An isoleucine in a loop, just after a lysine and a proline, is the landmark of this site on a DNA-binding response regulator from Enterobacterales. Beside it lie helical surfaces that mix hydrophobic side chains with small polar ones. All the complexes here are models, so both structures and binding outcomes are computed, not measured.

The target sequence is: MEPFIYLIDDDQAIRCSLSSLLATMGWQTRAYESVLDFQQQMQEPQAISGCLLLDIRMPGKSGLLLLEEWQRQGLAIPVIIMTGHGNIDLCRRAFKNGAFEFLTKPIDADLLIETVSAALEHQHLLQKQRAENAELTDKLSTLSAREYEITLLIMEGKSSKEIAHDLTLSPRTVEAHRANLFAKLEINSLVKLITIYGGLLTKNMD

The starting design, a 75-residue minibinder, is: MDAEELFKEFNEAMKKFYKLSKKNKKKSRKILRYLGKKFLKYLYLFKDGNKEEAIKKFKELLKELREEIKKLEKE

Folding the sequences together gives this model.
């Protein structure tokens, strides 16, 4: 999906001005006059790429509700809040719901460009990590329940003999499961199990 | 002149400048960025209640933009 800078602001002059500035960086924008307008035109908000510039001046409540909804669904793109002076409490709630950054009005052009650049880089890195994790998760899903159980015990540092004792299996059966799960995960050593899959396996141990 | 009309004229002129500037994109993008930064600054000046000063600044900025357009048309 090609990245866009999505822009929600009820002021047409602001939408045009910001879009023109962002175009000087080679970025394409899609501008909307309200959160409702954005939601009506956006069919797959989880599949979009880029970042969102969101004015929460009015109605700030509906913008915050959008962020809360996206947080529950797993935010697809970084959200940059554009806010006026005195909206600090709304900004704190937006950060709690995963907003990437804030820009205070009057918007400084250089800060806008810097912040959007950082958001796009962040989104690119997140997409790369998600793609890598999805591939690894797919391989883990090919493990049988027994193979997955043995994988976790290996990560705890247990030997084949210890695993055999814990699971009431023969050591030969454990070694067979070890060979099968290594083949399914496309690895050839314990070191590779730890380095490639360890982050995913330790995240799920609790 | 109505501020809304000035905004429309500025945006139309920016589009014209951008279209004409395909020959020397790097220099033209610097000019567009300079003009765009000033337009945004004056737009906030207008919204903050300093409308007469903002309109004066918009007219000056539009004149600068039209001069830049004329330079491109001679190239």

The binder's second helix makes most of the initial contacts. Its Leu40 and Tyr44 meet that landmark, target Ile107, while its Lys47 and Lys37 pair with target Asp11 and Asp110.

The modeled complex suggests that K47R, versus the starting design, loosens binding. Binder Lys47 both forms a salt bridge with target Asp11 and rests against Ile14. Arginine keeps the bridge but gives up the packing, so charge alone is probably not enough here. Contact with target Thr24 also passes from binder Arg33 to Arg29. Lysine stays.

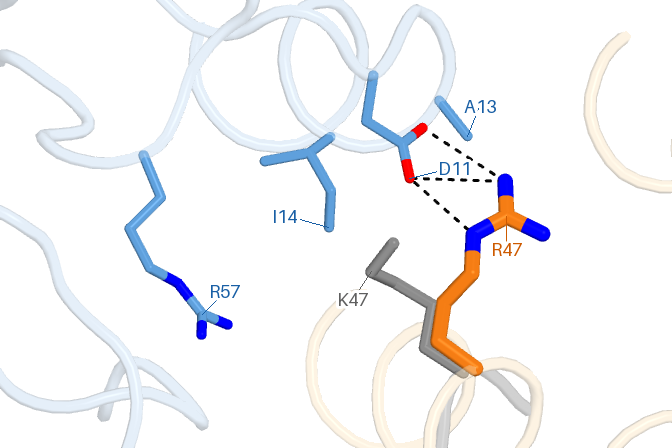
K47R near target Asp11, Ile14 and Arg57, with the old side chain in gray, the new one in orange and target residues in blue. Each close-up shows one of several predicted models, with close polar atoms joined by dashes; some don't hold up in repeat predictions, and the text doesn't count them.

Introduced into the binder, F58I gives a predicted affinity that is greatly improved. Position 58 is on the third helix, and neither residue there holds a contact with the target. Elsewhere, binder Asn11 gains target Cys16 and binder Arg33 leaves Thr24, hardly enough to explain the gain. The smaller side chain may let the binder's helices settle differently. This mutant becomes the running best.

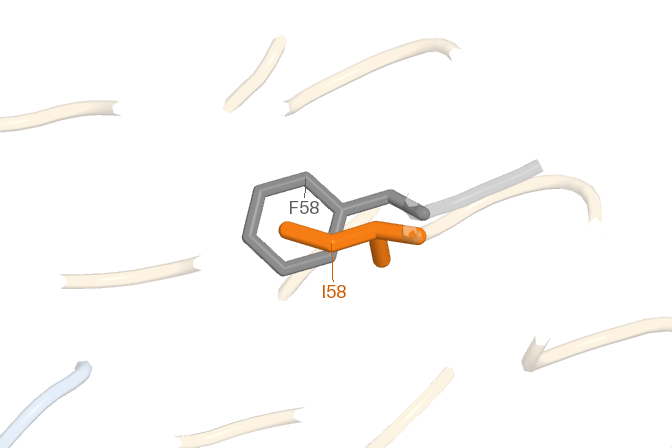
F58I, with no target residue close enough to be drawn.

L43S likely favors complex formation. On the second helix, binder Leu43 lies against target Ala13 and Ile14. Serine keeps Ala13, lets go of Ile14 and hydrogen-bonds to Ser17. The first helix adjusts too: Glu4 reaches target Gln12, and Phe7 replaces Asn11 against Cys16. A small hydroxyl appears to suit this partly polar spot and may let the helices approach more closely. Ser43 joins Ile58 in the running best.

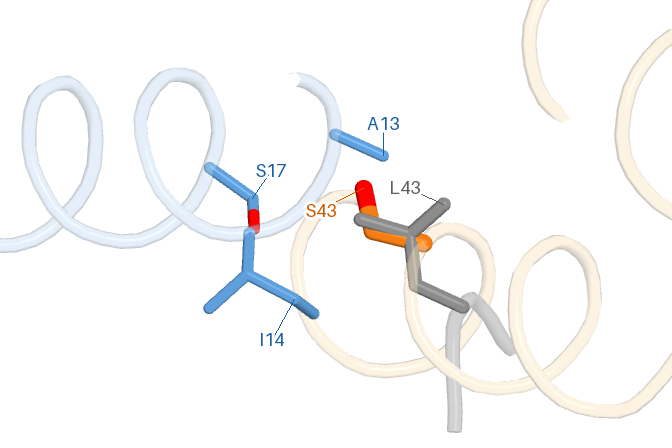
L43S beside target Ala13, Ile14 and Ser17.

As far as binding the target goes, F46Y is predicted to be neutral. Binder Phe46, on the second helix, only grazes target Ala13, and tyrosine does the same. Its hydroxyl finds no partner on the target, and the edit is not kept.

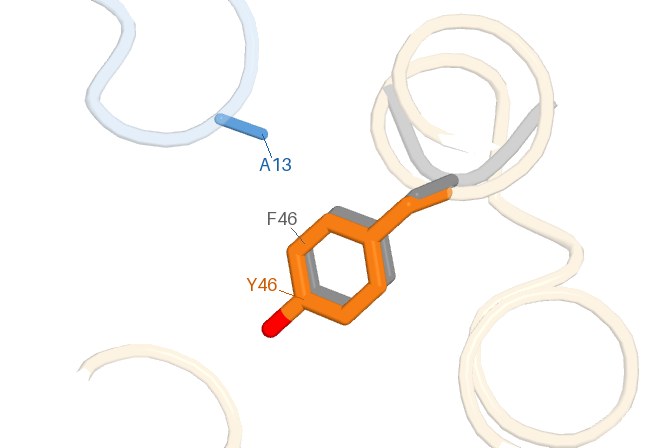
F46Y beside target Ala13.

The model suggests that S43W, versus the running best, loosens binding sharply. Where binder Ser43 fits against target Ala13 and bonds to Ser17, tryptophan leaves no reliable docked arrangement to inspect. Since serine also outperforms leucine, the likeliest reading is that there is little room here. Serine stays.

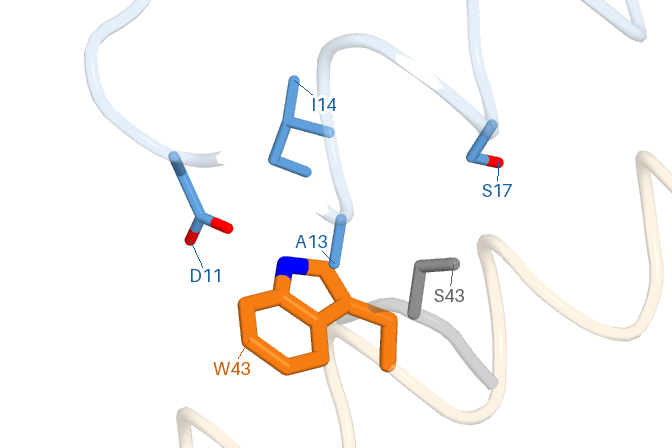
S43W with target Asp11, Ala13, Ile14 and Ser17.

With Y44L, the binder's computed affinity is compromised. The ring of binder Tyr44 covers target Ile14, Pro106 and Ile107, whereas leucine only brushes them, and the neighboring Ser43 loses its hydrogen bond to target Ser17. Leucine is hydrophobic, but seems to lack the reach and flat face to span this patch. Tyrosine is retained.

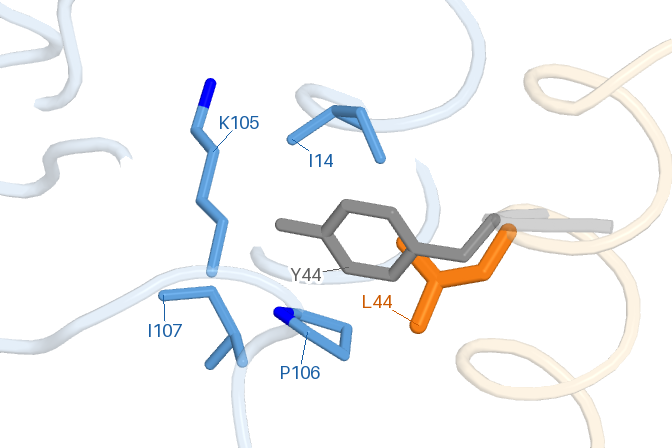
Y44L with target Ile14, Lys105, Pro106 and Ile107.

L40N likely disfavors complex formation, and strongly. Binder Leu40 nestles among target Ser17, Leu18, Ile107 and Ala109. Asparagine trades all that packing for a hydrogen bond to the Ile107 backbone. Binder Ser43 also loses its bond to Ser17, and Tyr44 slips off Ile107. A short polar amide apparently cannot pay for vacating a largely hydrophobic pocket, so leucine remains.

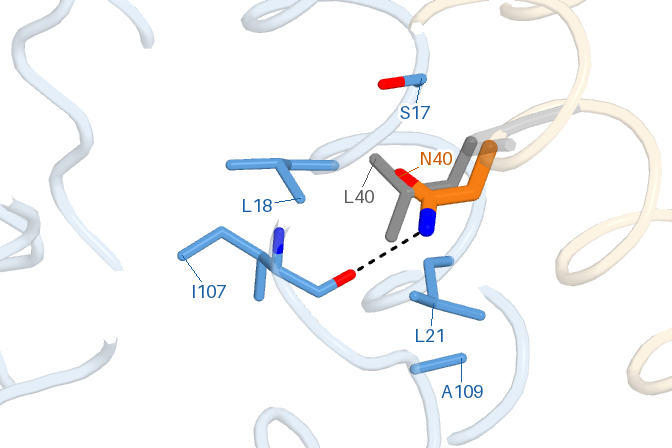
L40N among target Ser17, Leu18, Leu21, Ile107 and Ala109.

For binding, K8E is expected to be neutral. Lys8, on the binder's first helix, skims target Gln12 and Cys16, while glutamate hydrogen-bonds to the former and packs against the latter. The new contacts bring no clear gain, perhaps because water competes well for an exposed polar group. The running best is unchanged.

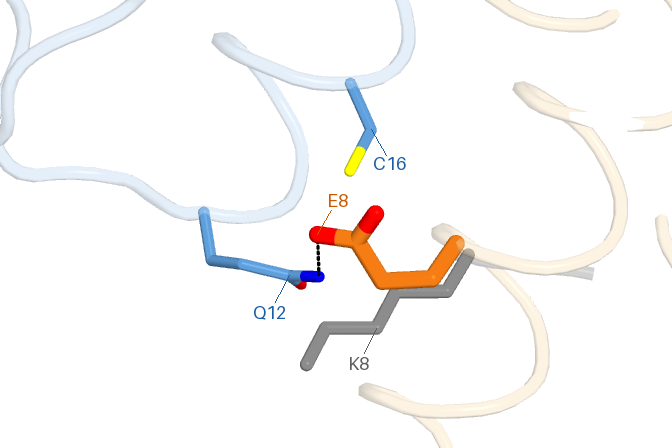
K8E near target Gln12 and Cys16.

In the modeled complex, L40Y leaves binding about where it is in the running best. Tyrosine preserves the binder leucine's contacts, adds target Leu21 and hydrogen-bonds to the Ile107 backbone. Meanwhile binder Tyr44 loses Ile107, and Arg33 shifts from target Ile113 to Thr24, so gains and losses may cancel. Asparagine also bonds to that backbone, which suggests that filling the pocket is what matters. Leu40 stays.

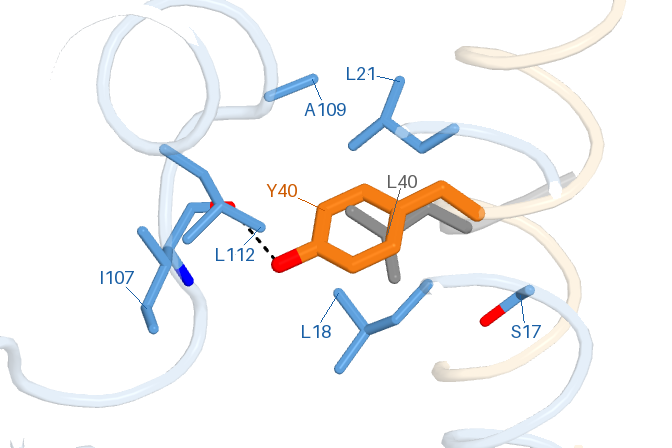
L40Y among target Ser17, Leu18, Leu21, Ile107, Ala109 and Leu112.

Introduced near the start of the binder's first helix, E4S gives a predicted affinity that is conserved. Glu4 packs against target Gln12 and shares a backbone hydrogen bond with it. Serine keeps that bond and swaps the packing for another hydrogen bond, while binder Ser43 gains one to the target Ala13 backbone. These bring no evident advantage, and the edit is set aside.

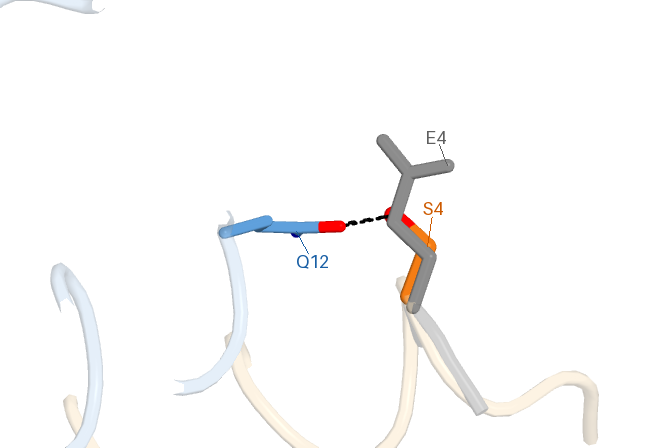
E4S beside target Gln12.

E4K likely leaves complex formation unaffected. Lysine reproduces both the packing and the backbone bond that binder Glu4 has with target Gln12. Acidic, neutral and basic residues all fare alike, so the shared backbone interaction presumably matters more than charge. Glu4 remains.

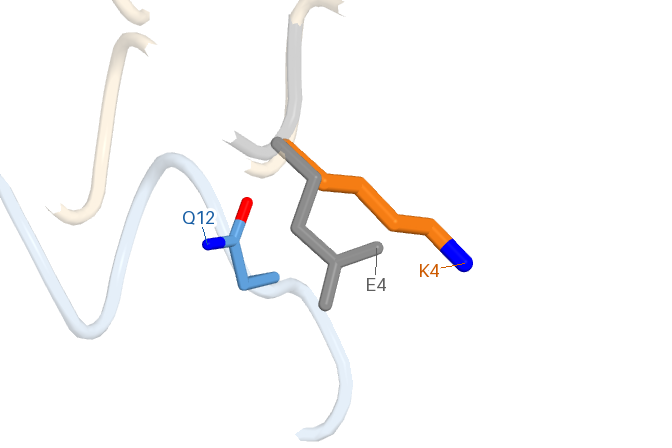
E4K beside target Gln12.

As far as predicted binding goes, R33H is neutral. In the running best, Arg33 on the binder's second helix leans on target Ile113. Histidine gives that up and makes only glancing contact with Thr24 and Met25. The arginine's packing therefore seems to contribute little, though it stays in the design.

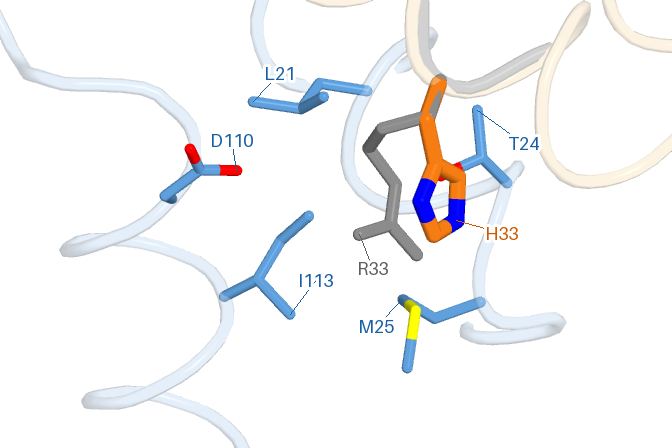
R33H with target Leu21, Thr24, Met25, Asp110 and Ile113.

The model suggests that K37R does not change binding relative to the running best. Both binder residues lie against target Ala109 and form a salt bridge with Asp110. Unlike at position 47, arginine preserves the packing as well as the charge pair, which may be why it is tolerated. Lysine is kept.

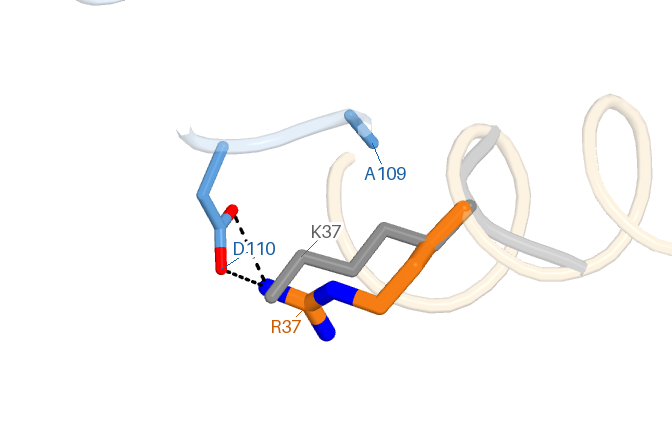
K37R beside target Ala109 and Asp110.

With L32S, the computed affinity is conserved. Binder Leu32, on the second helix, touches target Thr24, and serine still does, while binder Asn11 regains Cys16. This contact does not appear to need a large hydrophobic group. The running best stands.

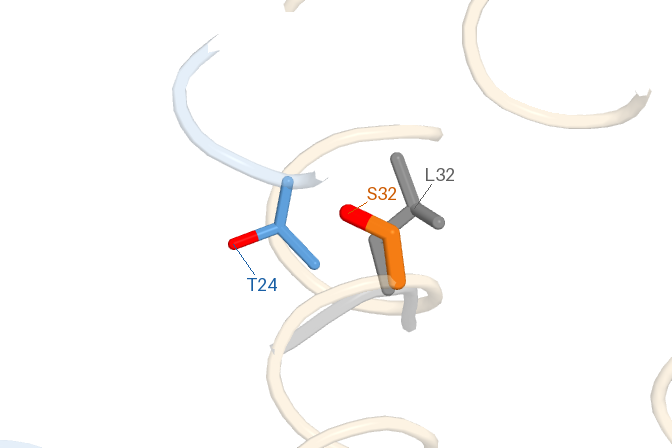
L32S beside target Thr24.

L40R likely disfavors complex formation severely. Binder Leu40 fills the pocket between target Ser17, Leu18, Ile107 and Ala109, but with arginine the model finds no dependable binding arrangement. Since tyrosine fits, size alone is an unlikely cause, and the cost of burying a charge is more plausible. Leucine is retained.

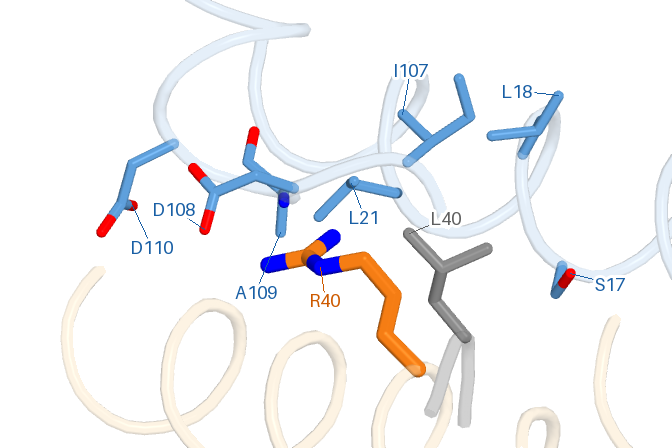
L40R laid onto the earlier design's pose, with target Ser17, Leu18, Leu21, Ile107, Asp108, Ala109 and Asp110.

The best design overall carries F58I and L43S. It has a confidently modeled interface and is predicted to bind far better than the start.

Its sequence is: MDAEELFKEFNEAMKKFYKLSKKNKKKSRKILRYLGKKFLKYSYLFKDGNKEEAIKKIKELLKELREEIKKLEKE

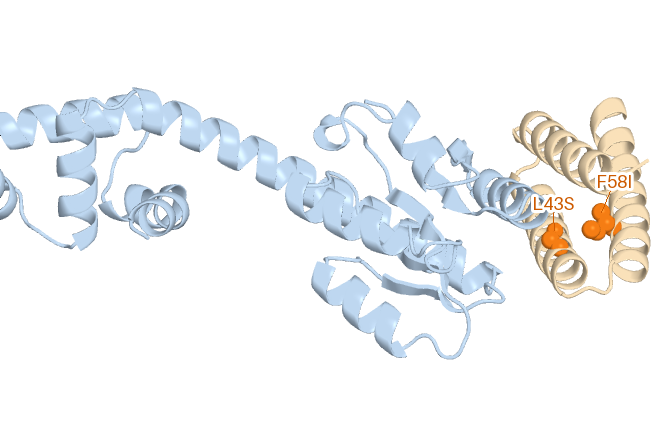
The whole final complex, with the target in pale blue, the binder in pale orange and side chains that differ from the start as orange spheres.

For this target, the predictions favor a helix whose interface is carried by binder positions 40, 43, 44 and 47. Position 40 wants a largely hydrophobic side chain, leucine or tyrosine, against target Leu18, Ile107 and Ala109. Position 43 does best with a small serine that can bond to target Ser17. Position 44 prefers tyrosine's broad ring over target Ile14, Pro106 and Ile107, and position 47 a lysine that pairs with Asp11 while touching Ile14.

Away from the interface, isoleucine is strongly favored over phenylalanine at binder position 58, for reasons the contacts do not reveal. Positions 4, 8, 32, 33 and 46 tolerate the replacements tried, and either lysine or arginine serves at 37, opposite target Asp110. The models argue against a short polar or charged residue at 40, bulk at 43, leucine at 44 and arginine at 47, and they give little reward for extra hydrogen bonds at the rim.